# Minibinder design review: an Atlantibacter DUF2513 protein

The target was the DUF2513 domain-containing protein from Atlantibacter, possibly a single domain of it.

Target sequence: MRISKSHLRTILNKLEDLYPLPMEAEDYADLAASLGDEMTLDGHLLYLQEKGFIHITMNYNVAQRAWRINSQETRISAEGLDYLEDQRSI

Starting binder: SPKEEAKRLFAEYDRIEDMPLSLAGLNEMIALAKQIKALMGIESPELDTLIAEAEKYTAQAEGNRKAVDKALDAFAMIYDILDEKLQ

All structures and binding effects here are computed estimates that only experiments could confirm.

## 1. V68A

The first mutant changed V to A at position 68, in the binder's fourth helix, where the valine rested against target R88 and I90. The edit was predicted to make the binder more potent than the starting design, and this mutant became the parent sequence. The alanine only grazed those residues, so added contact did not explain the gain. A smaller side chain may have let the target's C-terminal end settle more comfortably.

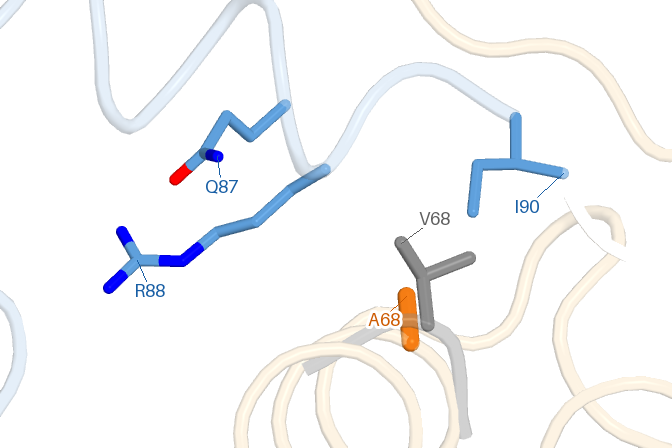
V to A at binder position 68 near target Q87, R88 and I90, with the old side chain gray, the new one orange and target residues blue. Each close-up shows one of several predicted models, with close polar atoms joined by dashes; a bond that most other predictions lack is treated as absent in the text.

## 2. E17F

E to F at position 17 replaced a first-helix glutamate that formed a salt bridge with target K5. The computed effect was a probable wash, and the parent sequence stood. The phenylalanine lay against K5, and binder A76 picked up contact with target S6. Nonpolar packing along the lysine may have offset the lost charge pair.

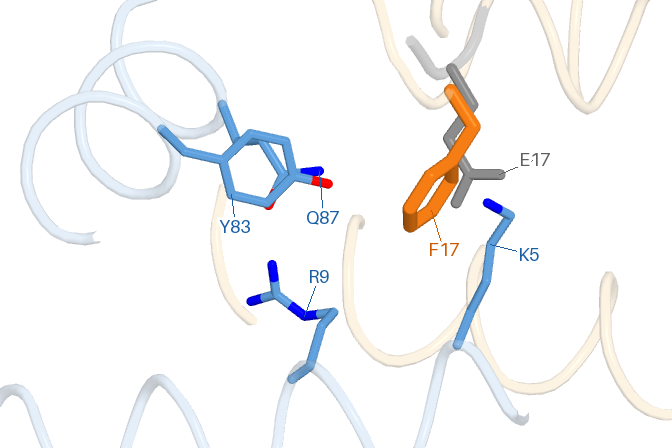
E to F at binder position 17, with target K5, R9, Y83 and Q87.

## 3. A61P and R65V

This mutant combined A to P at position 61 with R to V at position 65. Binder A61, in the third helix, touched target I90, while R65, in the fourth, leaned on target R88 despite their like charges. With both edits, the binder likely ranked below the parent sequence in predicted binding, and neither was kept. The valine still met R88, but the proline made no consistent target contact. Both residues suit helices poorly, so either could have been responsible.

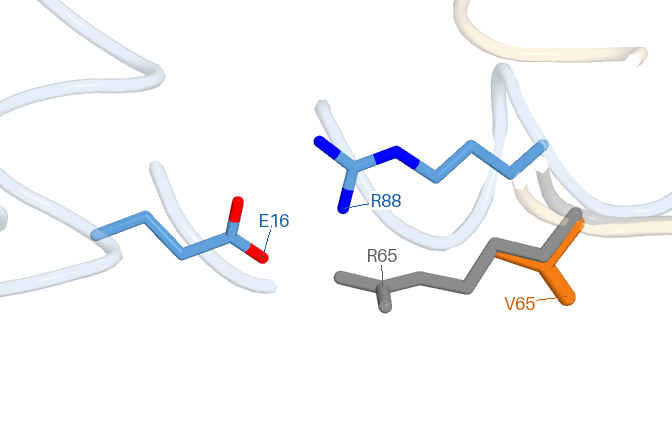
R to V at binder position 65, with target E16 and R88.

## 4. Q87E

Q to E at position 87 altered the binder's last residue, which lay against target R2. The edit left the modelled binder about as potent as the parent sequence and was set aside. The glutamate formed a salt bridge with R2, but an ion pair at a mobile chain end may be worth little, especially with binder D83 already engaging that arginine.

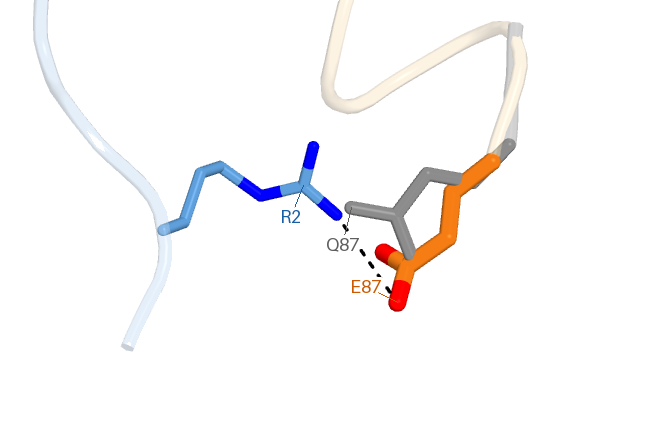
Q to E at binder position 87, with target R2.

## 5. R65K and Q87L

Here R to K at position 65 came with Q to L at position 87. The binder's arginine had sat against the like-charged target R88, and its glutamine against target R2. The prediction was a probable improvement, and both edits entered the parent sequence.

Binder K65 packed against target E85 and R88 and formed a salt bridge with E85, while L87 kept the R2 contact. Elsewhere, binder A68 met target R88, D69 gained a backbone hydrogen bond with target R9, and A76 reached target S6. Lysine may have fitted better between the acidic and basic neighbors, and leucine may have suited the nonpolar stem of R2, but their contributions could not be separated.

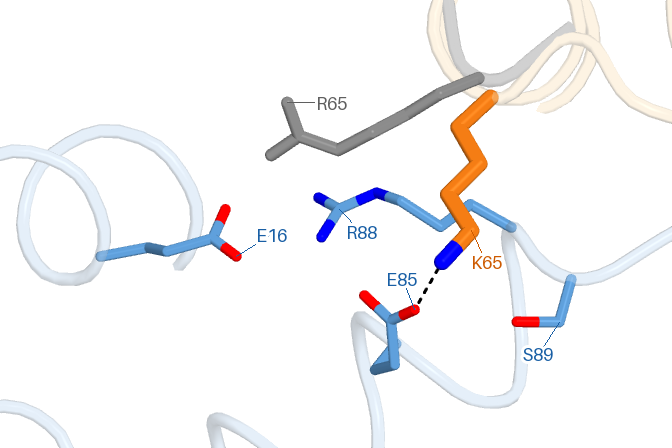
R to K at binder position 65, with target E16, E85, R88 and S89.

## 6. K65L and D80N

The edits were K to L at position 65 and D to N at position 80. Binder K65 paired with target E85, and D80, further along the fourth helix, hydrogen-bonded to target S4 and the backbone of K5 and S6. The mutant ranked far below the parent sequence as a predicted binder and was dropped. No reliable bound structure emerged. An aspartate is well suited to capping the exposed backbone NH groups at the start of a target helix, and neutral asparagine might do this less well. The loss of the lysine could also have mattered.

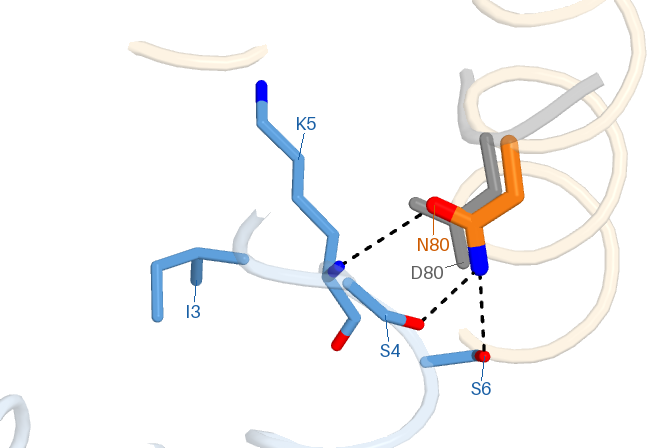
D to N at binder position 80, with target I3, S4, K5 and S6.

## 7. S22A

S to A at position 22 changed a binder loop residue that only brushed target I90. Predicted potency stayed level with the parent sequence, which was retained. The alanine was just as peripheral, suggesting that the hydroxyl had contributed little.

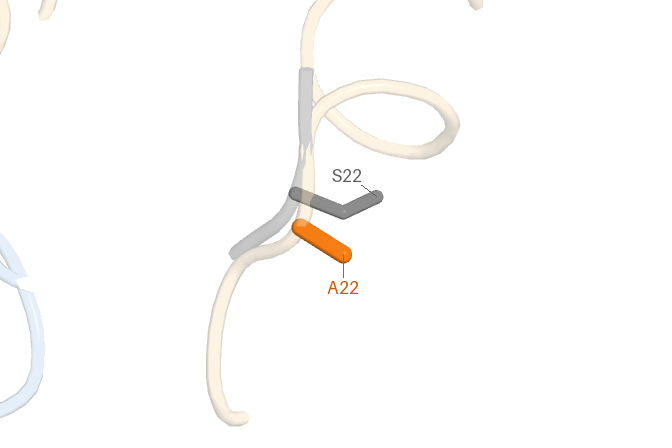
S to A at binder position 22, with no target residue near enough to draw.

## 8. A76D

A to D at position 76 put an acid in the binder's fourth helix, where the alanine nestled against target K5 and S6. The model indicated a probable impairment, so the alanine stayed. The aspartate still touched K5 and formed a salt bridge with target R9, but binder D69 lost both its salt bridge and its backbone hydrogen bond with R9. The new acid apparently competed for an arginine that was already well paired.

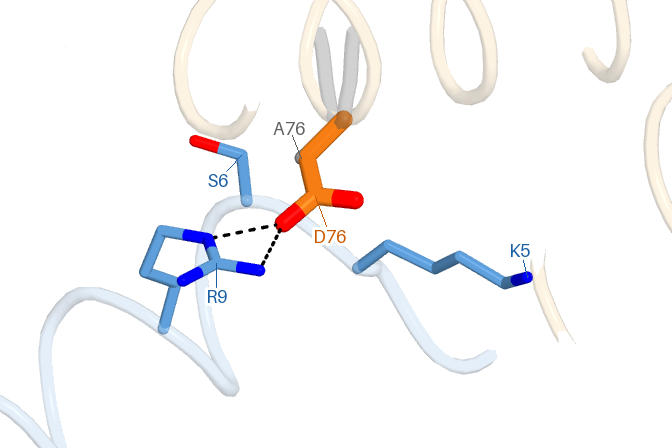
A to D at binder position 76, with target K5, S6 and R9.

## 9. E62P

E to P at position 62 fell in the loop before the binder's fourth helix, where the glutamate made only glancing contact with target I90. The mutant likely ranked alongside the parent sequence in computed binding and was not adopted. The proline also just skimmed I90, and binder G63 lost its backbone hydrogen bond with that residue. That bond therefore seemed dispensable here.

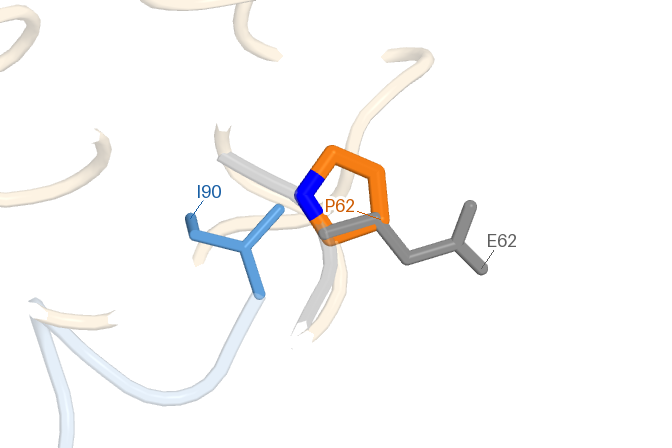
E to P at binder position 62, with target I90.

## 10. D14L and A61L

This mutant paired D to L at position 14 with A to L at position 61. Binder D14, in the first helix, formed a salt bridge with target K5, and A61 touched target I90. The edits were predicted to render the binder less potent than the parent sequence, and both were discarded. Binder L14 scarcely reached K5, though E17 now packed against it. Binder L61 still met I90, but the hydrogen bond from G63 to I90 disappeared. The lost charge pair or crowding near I90 could each have been the cause.

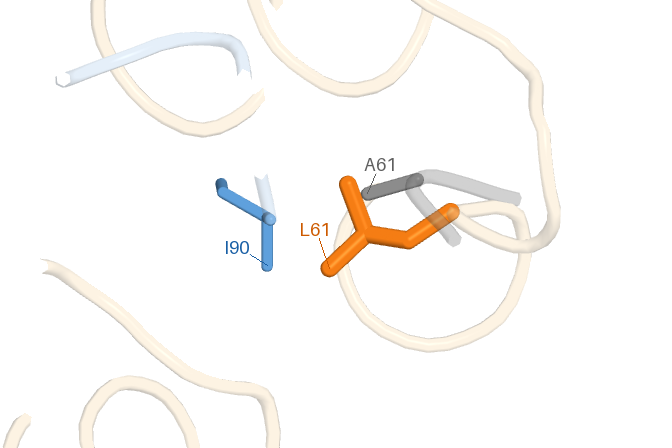
A to L at binder position 61, with target I90.

## 11. L87I

L to I at position 87 reshaped the binder's terminal side chain, which rested on target R2. In the model this was a probable wash, and the leucine remained. Isoleucine made the same contact, so this position seemed indifferent to branching.

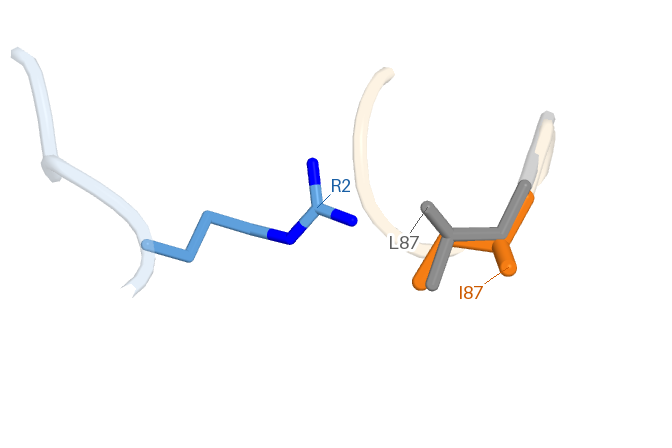
L to I at binder position 87, with target R2.

## 12. D80E and L87I

D to E at position 80 was combined with L to I at position 87. The binder's aspartate hydrogen-bonded to the target's S4 to S6 segment, and its leucine lay against target R2. The mutant fell far below the parent sequence in predicted binding and was rejected. It could not be placed on the target with confidence. Since the isoleucine had been neutral alone, the glutamate was the likely cause. It preserved the charge, but an extra methylene probably put the carboxylate out of position for capping the target helix.

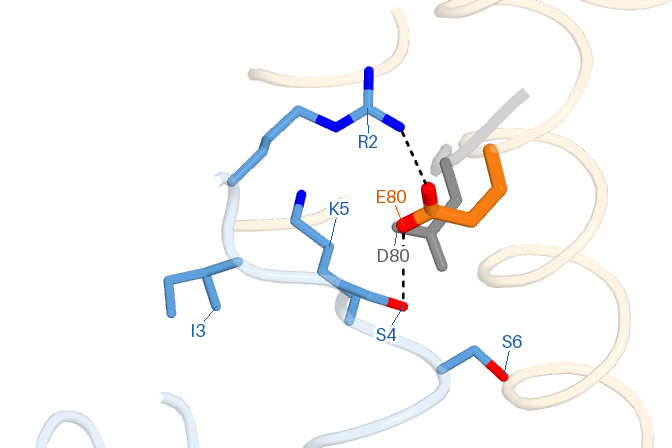
D to E at binder position 80, with target R2, I3, S4, K5 and S6.

## 13. L72H and D80E

L to H at position 72 accompanied D to E at position 80. Binder L72, midway along the fourth helix, was tucked against target R9, Q87 and R88, while D80 held the S4 to S6 segment. The edits made the binder far less potent than the parent sequence in the prediction, and neither was carried forward. The bound arrangement was again uncertain. A polar ring might fit poorly among those side chains, but the glutamate could have accounted for the whole decline.

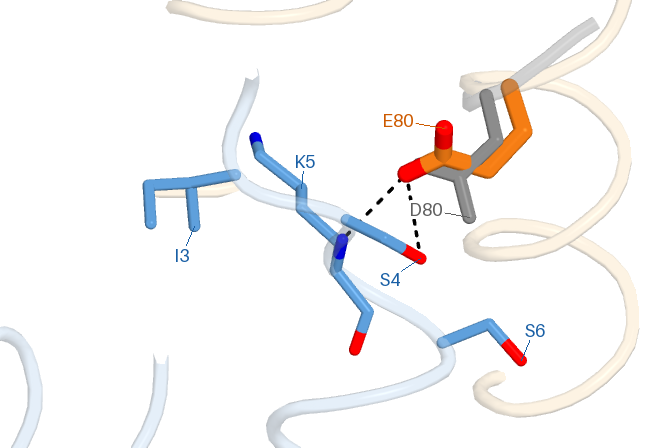
D to E at binder position 80, with target I3, S4, K5 and S6.

## 14. D73P

D to P at position 73 replaced a fourth-helix aspartate that formed a salt bridge with target R9. The computed result was a probable impairment, and a large one, leaving the parent sequence unchanged. No dependable complex was obtained. Proline removed the charge and probably also distorted the binder's main contact helix, so the salt bridge's own value remained unclear.

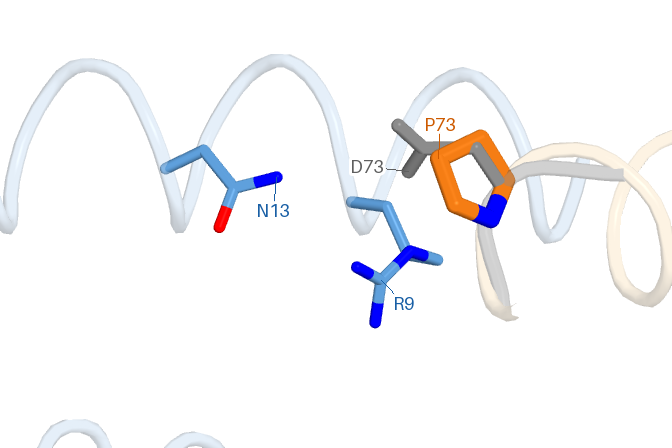
D to P at binder position 73, laid onto the parent sequence's pose, with target R9 and N13.

## 15. A68V and D73K

This mutant restored A to V at position 68 and added D to K at position 73. Binder A68 lay against target R88 and I90, and D73 paired with target R9. With these edits, the binder likely ranked far below the parent sequence in modelled affinity, and both were dropped.

The valine contacted R88 and I90, but the lysine hardly touched R9. Binder D69 lost its salt bridge and backbone hydrogen bond with R9, and G63 lost its bond to I90. Charge reversal beside the arginine plausibly disrupted this network, although valine had already been the less favored residue at position 68.

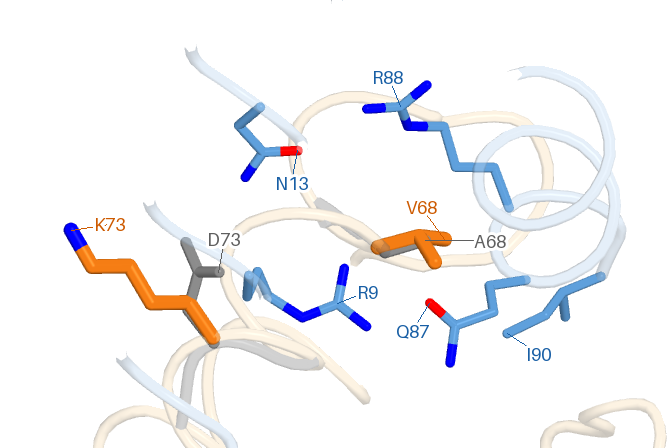
A to V at binder position 68 and D to K at position 73, with target R9, N13, Q87, R88 and I90.

## 16. L21E

L to E at position 21 changed the loop after the binder's first helix, where the leucine lightly touched target Q87, S89 and I90. The edit was predicted to render the binder more potent than the parent sequence, and it was kept.

The glutamate itself only skirted S89 and I90. However, binder E17 gained a backbone hydrogen bond with target Q87, and D18 packed against and hydrogen-bonded to target Y83, while L72 lost contact with target R9. The benefit seemed indirect, perhaps from the loop and first helix seating differently.

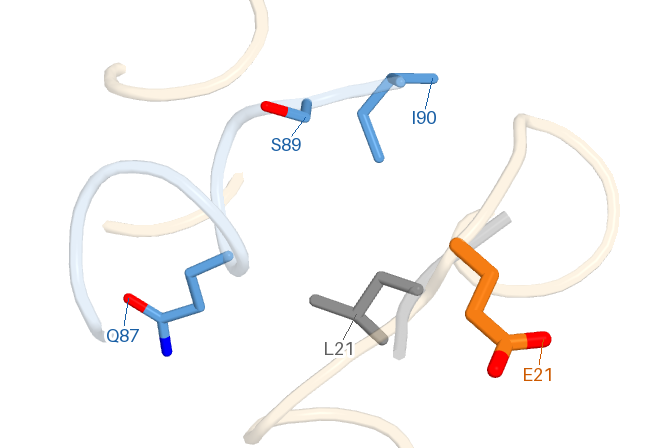
L to E at binder position 21, with target Q87, S89 and I90.

## What the target wants from a binder

The best design carried L to E at position 21, R to K at position 65, V to A at position 68 and Q to L at position 87. Its modelled interface was confident, and its predicted binding ranked far above the start.

Final binder: SPKEEAKRLFAEYDRIEDMPESLAGLNEMIALAKQIKALMGIESPELDTLIAEAEKYTAQAEGNKKAADKALDAFAMIYDILDEKLL

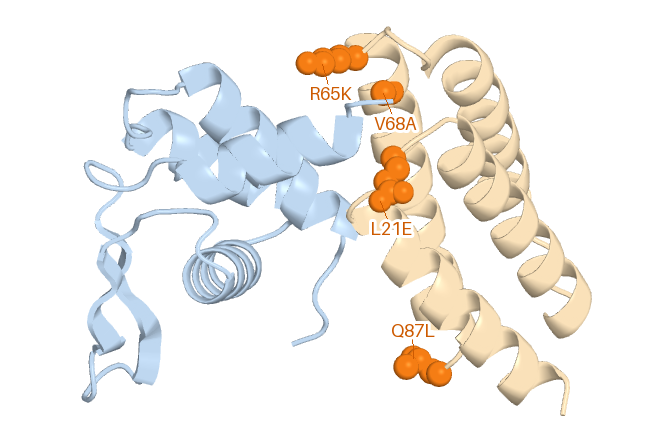
The final complex, with the target pale blue, the binder pale orange and side chains that differ from the start as orange spheres.

The predictions favored well-placed acids facing the target's basic N-terminal region. Binder D80 appeared especially demanding, since every mutant that replaced it fared far worse, though none changed it alone. Binder D69 and D73 paired with target R9, D83 with R2, and D14 and E17 with K5, where phenylalanine could stand in for E17. Between these acids, binder A76 was better left small and neutral, and Y79 supplied packing against K5.

At the target's C-terminal end, the predictions favored alanine at binder position 68 beside R88, and glutamate at position 21, which brought contacts between the first helix and target Y83 and Q87. Lysine at position 65, paired with target E85, was favored together with leucine or isoleucine at position 87. Binder L72 lay against target Q87 and R88, while P20, L23, L26 and A61 gave target I90 a nonpolar surround. Binder loop positions 22 and 62 tolerated the edits tried.

The predictions argued against lengthening or neutralizing binder D80, putting proline within the contact helices, facing target R9 with a positive charge, or adding an acid that competed with its existing partners.